Student: A tryptophan on one helix stands out at this site. The target is a winged helix-turn-helix transcriptional regulator from Actinomycetes: MALPRTYESQNCSIARSLEVVGDRWTLLVIRSAFEGVRRFDDFQDVLGVARNVLTDRLNRLCDEGIMRRVPYQVRPERHEYRLTRKGVELWPAMMTLLMWGDRHYAPEGAPGDRRPSGL

The starting binder is a nanobody, numbered sequentially: EVQLQASGGGLVQAGGSLRLSCAASGRTFRIAITAWFRQAPGKEREFVTAISLRDGSTSYTDSVKGRFTISRDNAKNTVYLEMNSLKPEDTAVYYCATTWANIELNELLKGTIDYWGQGTQVTVSS

Co-folded model of the target and the binder:
Amino acid sequence: MALPRTYESQNCSIARSLEVVGDRWTLLVIRSAFEGVRRFDDFQDVLGVARNVLTDRLNRLCDEGIMRRVPYQVRPERHEYRLTRKGVELWPAMMTLLMWGDRHYAPEGAPGDRRPSGL
Amino acid sequence: EVQLQASGGGLVQAGGSLRLSCAASGRTFRIAITAWFRQAPGKEREFVTAISLRDGSTSYTDSVKGRFTISRDNAKNTVYLEMNSLKPEDTAVYYCATTWANIELNELLKGTIDYWGQGTQVTVSS
Repeated sequence: MALPRTYESQNCSIARSLEVVGDRWTLLVIRSAFEGVRRFDDFQDVLGVARNVLTDRLNRLCDEGIMRRVPYQVRPERHEYRLTRKGVELWPAMMTLLMWGDRHYAPEGAPGDRRPSGL
Repeated sequence: EVQLQASGGGLVQAGGSLRLSCAASGRTFRIAITAWFRQAPGKEREFVTAISLRDGSTSYTDSVKGRFTISRDNAKNTVYLEMNSLKPEDTAVYYCATTWANIELNELLKGTIDYWGQGTQVTVSS
């Protein structure tokens, strides 16, 4: 029997947030959306993630109202994935994480240095 | 980092015009959106207008539509706000603001802003 992968016993808002965005690749999908990536194949090209994993992450983000599907073709039906207002509210957290990562883990970074990464 | 210098404010009679400038320096290549916010005395800072530096689309708050025009000169890293038919209620400190987030302009929030300029005073006398 596998251990649960939920944080129900933690009773905190960080744990509740991790139930939504804490899976592998999820924050990078969101990061790519903030860079202007909208279409499934473009997400896949940028991230290099397996199609089934990307499908799961995008479906979860849509189910949670962080992203929404916007049709751009009818036959066959195709959608873009756009950030909602709920999703855009994650930007300050994404920016803070990026700056923290640049400070501590960027190959050219040193404590106190300001360097761009990805974005 | 990005530094923003807002300029062009001043005192003007009602019905007059002003042109504000927002000059960006530093890591300007990442800026996706530039916006103007304003803050009147005793009031909260409020959205006025924004322009996407990626596709040139614009958005305006209702009270300024038809009177204000935002534009950009990417070669000079500068965004302009042309303000016409000014009213006393337009009196405020005007702040230019930028974000690296490449989002739809109607989803732009104050919390999405990464960098703020120091502001420039606009005073419209009746």

How do they meet?

Tutor: That tryptophan is the target's W91, and the binder's CDR3 gathers W100, A101, T112 and D114 around it. Every structure and outcome here is computed, not measured. Each trial mutates the template, the best binder so far.

Student: What does F29->Q + L109->M do?

Tutor: Predicted affinity is higher, so this becomes the template. Position 29, in CDR1, has no lasting contact either way. In CDR3, methionine keeps leucine's packing on the target's R85 and V88 and also reaches E89, while the binder's E104 gains a salt bridge to target R38. The longer reach may help, but neither mutation is tested alone.

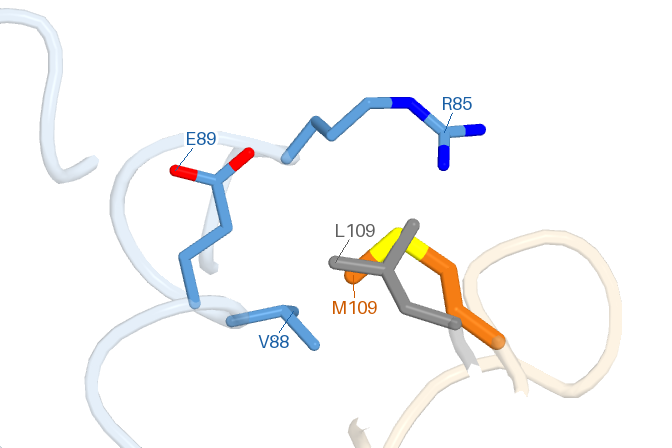
L109->M beside target R85, V88 and E89, with the old side chain gray, the new one orange and target residues blue. In every panel, a dashed line is a polar contact in that particular model; the description keeps to bonds found in a majority of the models.

Student: And Y115->R, in CDR3?

Tutor: It comes out about level in the prediction, and the template stays. Arginine gives up tyrosine's packing on target M95, and the binder's W100 and D114 lose contact with target L98 and M95, respectively. Binder E104 trades target R38 for R68. The tyrosine's contact seems dispensable.

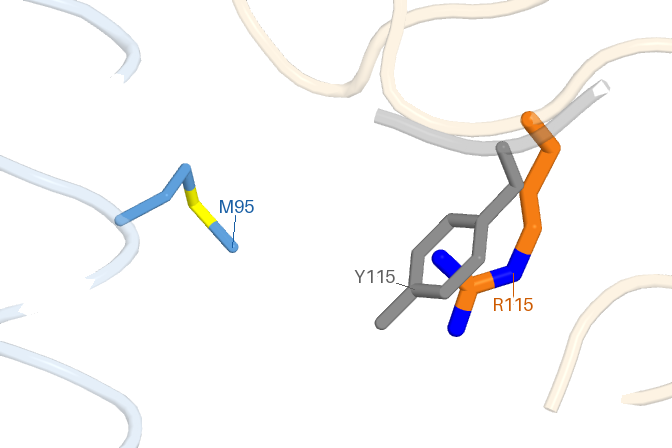
Y115->R beside target M95.

Student: What about G111->V + T112->I?

Tutor: The pair falls far behind in the prediction, with no reliable placement on the target. In the template, CDR3's G111 grazes target P92 and T112 rests on W91. Added bulk could crowd that helix, or the loop may need glycine's flexibility; the two effects can't be separated.

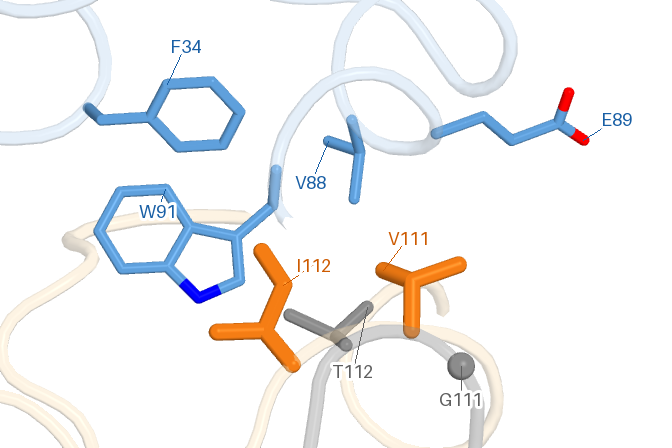
G111->V + T112->I near target F34, V88, E89 and W91.

Student: How does I103->T + T112->S fare?

Tutor: It is expected to be a much weaker binder, and its position is uncertain. CDR3's I103 normally packs between target F34 and V88, while T112 lies against W91. Both mutations remove nonpolar surface, and either could be responsible.

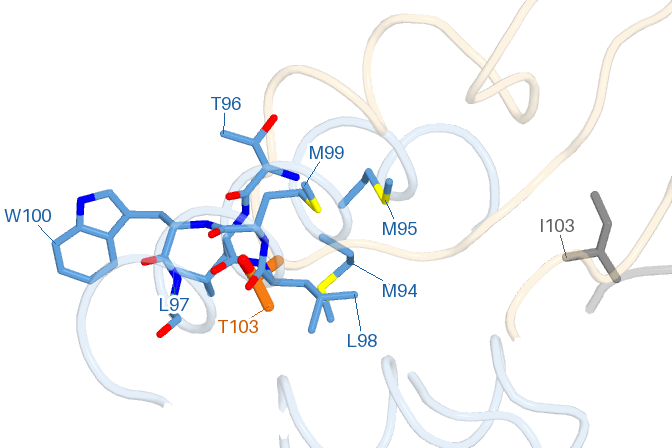
I103->T overlaid on the template's pose, near target M95 and L98.

Student: Next, R54->Y + I103->S?

Tutor: Predicted affinity is far lower, with no dependable pose. R54, in CDR2, has no regular contact to lose. That makes serine the likelier cause, since it is small and polar where isoleucine covers target F34 and V88.

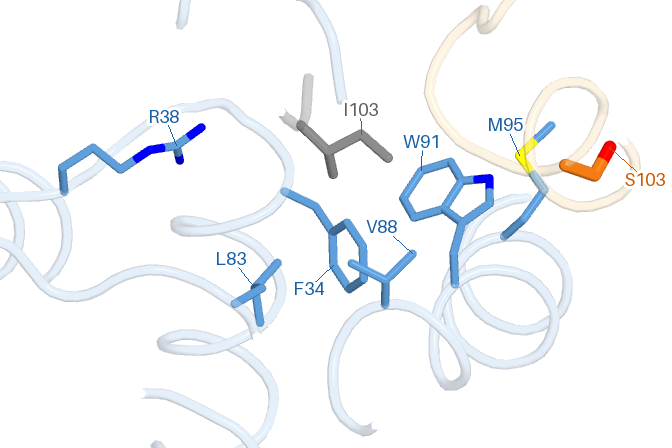
I103->S overlaid on the template's pose, near target F34, V88 and W91.

Student: What happens with I103->P alone?

Tutor: It lands far behind in the prediction, and how it would sit is unclear. Proline is nonpolar, but it constrains the backbone and probably cannot reach target F34 and V88 as isoleucine does.

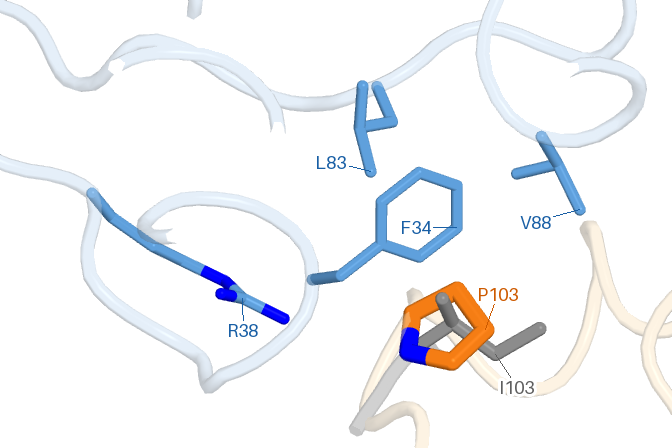
I103->P near target F34, R38, L83 and V88.

Student: And A101->V?

Tutor: Predicted affinity drops sharply, and no convincing complex emerges. Alanine's methyl group tucks against the target's F34 and W91. The space beside those rings may be too tight for two more carbons.

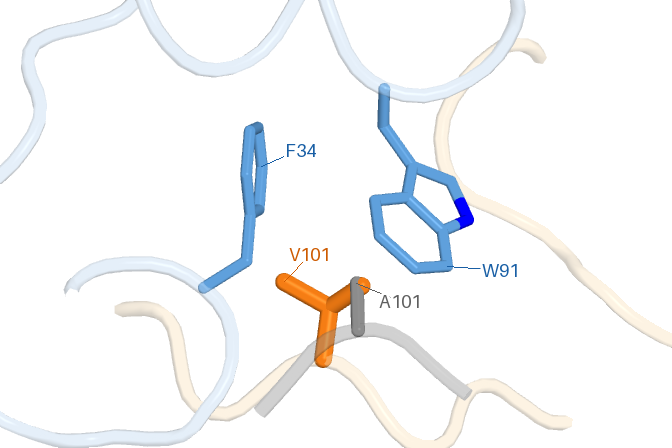
A101->V beside target F34 and W91.

Student: What about E107->I, in CDR3?

Tutor: This is expected to be a stronger binder, and it becomes the template. Glutamate's salt bridge with target R85 gives way to packing on R85 and V88. Arginine has a nonpolar stalk, and covering it along with the valine may be worth more than an exposed charge pair. Meanwhile, binder E104 switches from target R38 to R68, and binder M109 leaves R85.

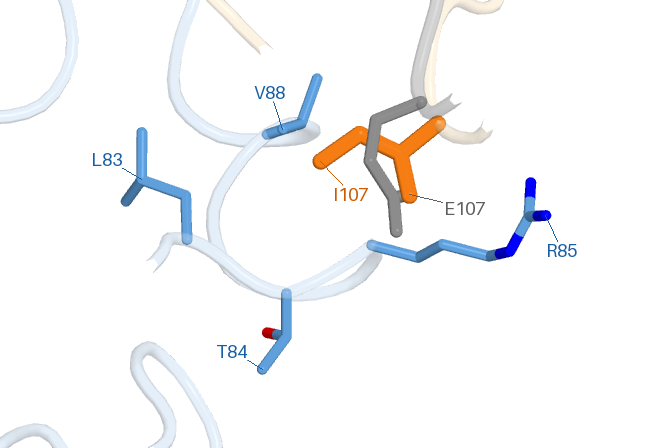
E107->I beside target L83, T84, R85 and V88.

Student: How does I103->Y do?

Tutor: It trails the template by a wide margin in the prediction, without a trustworthy pose. Tyrosine's ring is probably too large for isoleucine's place between target F34 and V88. With the earlier substitutions, that suggests shape matters as well as nonpolar character.

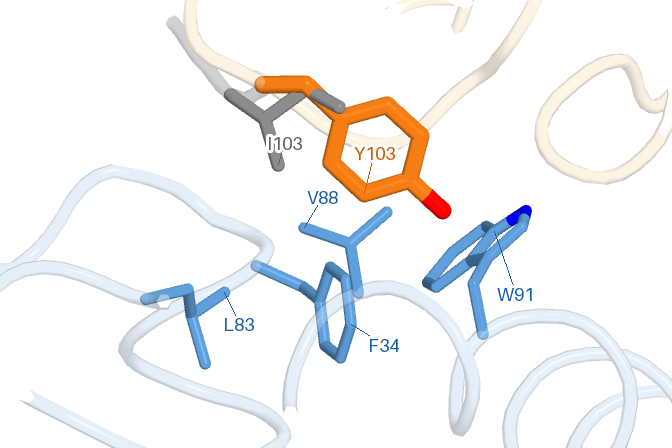
I103->Y overlaid on the template's pose, near target F34, L83, V88 and W91.

Student: And Q29->S + A101->D?

Tutor: Predicted affinity is much lower, and the binder finds no clear placement. Q29 only brushes the target's G112 and D113. Aspartate is the stronger suspect, bringing bulk and charge to alanine's spot against target F34 and W91, though this trial doesn't isolate it.

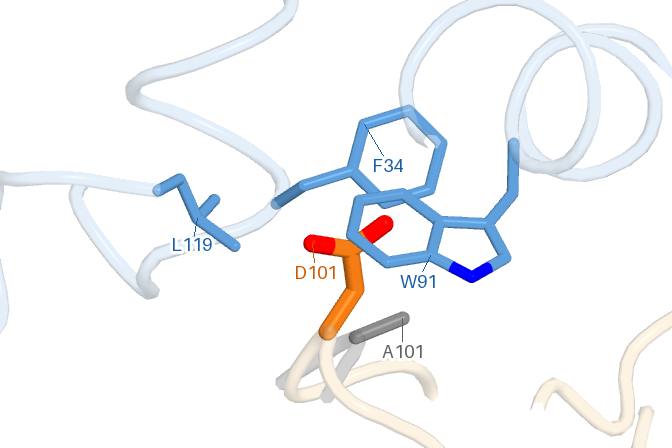
A101->D overlaid on the template's pose, near target F34, W91 and L119.

Student: What does Q29->F + I107->D give?

Tutor: A weaker binder is expected. The restored phenylalanine packs on the target's R115, but aspartate only skims target L83 and V88, where isoleucine lies against R85 and V88. Binder T112 also loses contact with V88. Poorer coverage of that valine would fit the outcome, although position 29 may contribute.

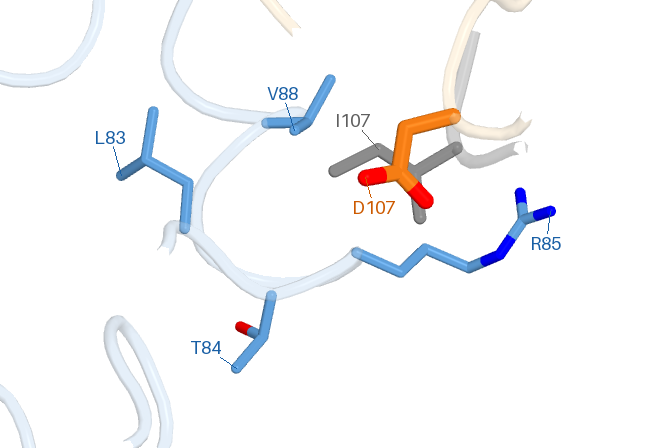
I107->D beside target L83, T84, R85 and V88.

Student: And A101->Y?

Tutor: It comes out far behind in the prediction, with its docking unresolved. An aromatic ring might seem to suit target F34 and W91, but valine, aspartate and tyrosine all exceed alanine in size, so lack of room is the simplest inference.

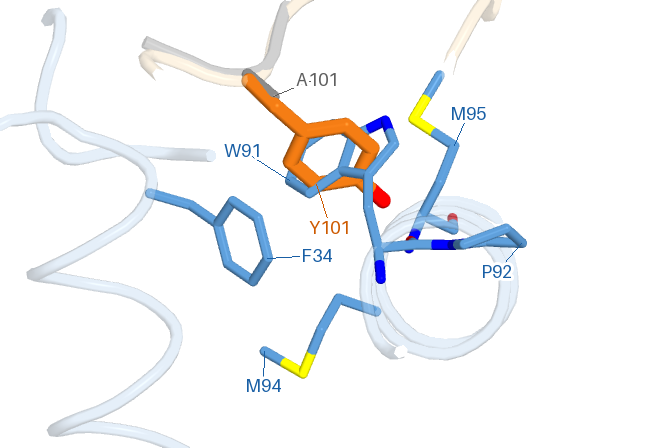
A101->Y overlaid on the template's pose, near target F34, W91 and M95.

Student: What about W100->G?

Tutor: Predicted affinity falls steeply, and no pose is credible. The binder's tryptophan spans target W91, M95 and L98. Glycine leaves nothing to cover that hydrophobic patch and may also loosen CDR3.

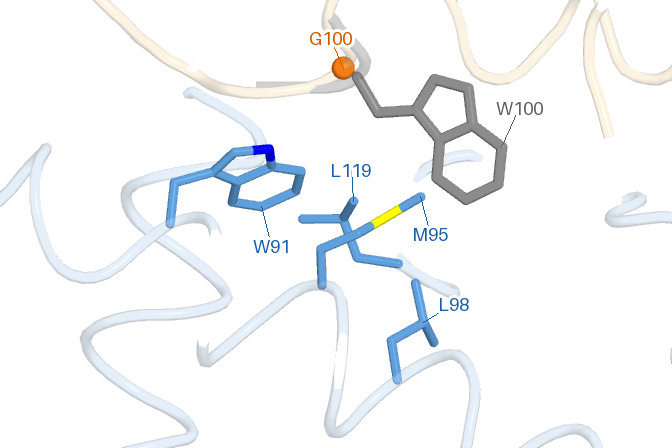
W100->G overlaid on the template's pose, near target W91, M95 and L98.

Student: How does T99->Y fare?

Tutor: It is expected to be a far weaker binder, with no settled position. CDR3's T99 has only a glancing contact with target W91, so lost contacts explain little. A large ring might disturb the loop around it.

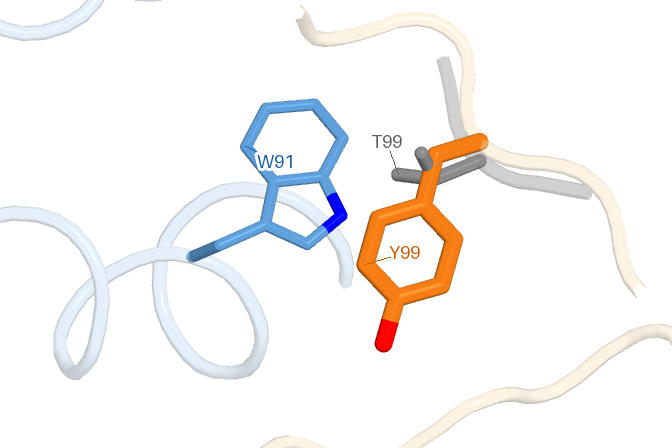
T99->Y overlaid on the template's pose, near target W91.

Student: And E104->L?

Tutor: Predicted affinity is far lower. Leucine still packs on target R82, but cannot make glutamate's salt bridges with R68 and R82. Binder W100 and D114 also slip off target L98 and M95, but those losses accompany Y115->R with little effect, which points to the missing charge. Unlike position 107, this CDR3 position seems to need its acid.

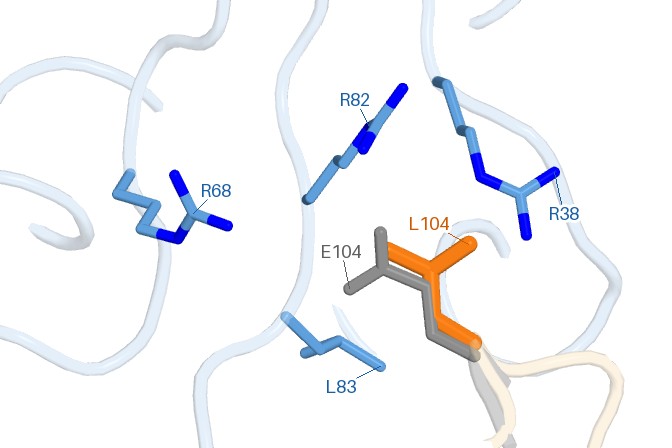
E104->L beside target R38, R68, R82 and L83.

Student: What happens with T99->W + Y115->I?

Tutor: The pair ends up far behind in the prediction, and its placement is doubtful. In the template, T99 grazes target W91 and Y115 packs on M95. Since position 115 tolerates arginine and position 99 fares poorly with tyrosine, bulk at 99 is the more plausible cause.

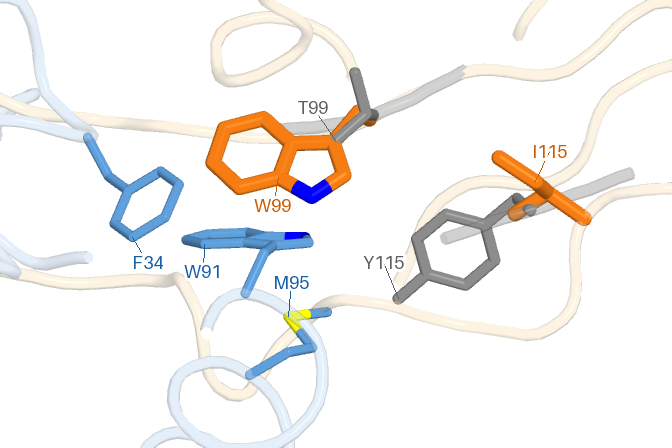
T99->W + Y115->I overlaid on the template's pose, near target F34, W91 and M95.

Student: And W100->F + I103->Y?

Tutor: A much weaker binder is expected, with no reliable pose. These positions normally cover target W91, M95 and L98, and F34 and V88, respectively. I103->Y alone already causes a large predicted loss, so whether phenylalanine could replace the tryptophan stays open.

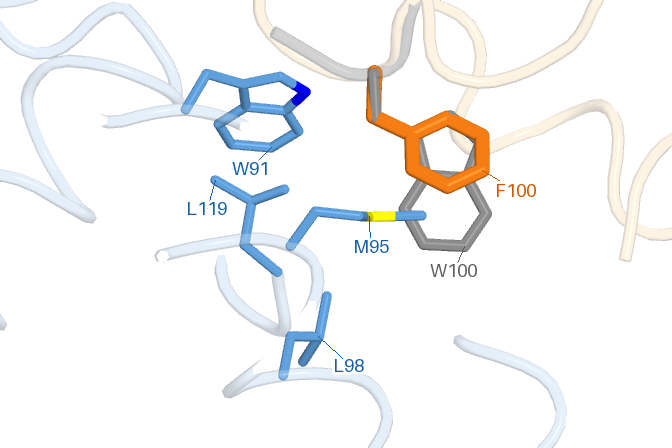
W100->F overlaid on the template's pose, near target W91, M95 and L98.

Student: What about R30->I, in CDR1?

Tutor: Predicted affinity is lower. Arginine hydrogen-bonds to the backbone of target G118 and packs on L119, whereas isoleucine holds neither contact. Binder M109 regains target R85, apparently without compensating. A long hydrogen-bond donor seems better suited to this target loop.

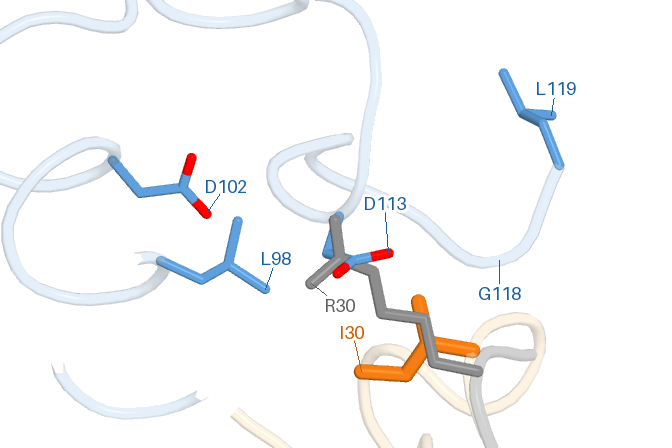
R30->I near target D113, G118 and L119.

Student: Which design is best overall?

Tutor: The one carrying F29->Q + L109->M + E107->I. It comes out far ahead of the start in the prediction, with moderate confidence in its interface. Its sequence is: EVQLQASGGGLVQAGGSLRLSCAASGRTQRIAITAWFRQAPGKEREFVTAISLRDGSTSYTDSVKGRFTISRDNAKNTVYLEMNSLKPEDTAVYYCATTWANIELNILMKGTIDYWGQGTQVTVSS

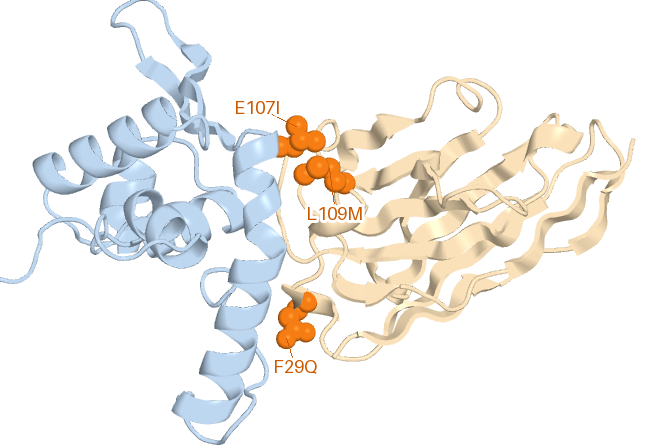
The final complex, with the target pale blue, the binder pale orange and side chains that differ from the start as orange spheres.

Student: So what does this target want from a binder?

Tutor: The predictions favor a closely fitted, largely nonpolar CDR3. That means W100 across the target's W91, M95 and L98, little A101 against F34 and W91, and I103 between F34 and V88. They also favor I107 on target R85 and V88, an acid at binder position 104 facing R68 and R82, and the binder's R30 reaching G118 and L119.

Binder M109, G111 and T112 seem worth keeping, though none is tested alone, while position 115 has some latitude. The predictions argue against bulk at binder positions 99 and 101, stripping the side chain from 100, reshaping 103, or removing the charge at 104.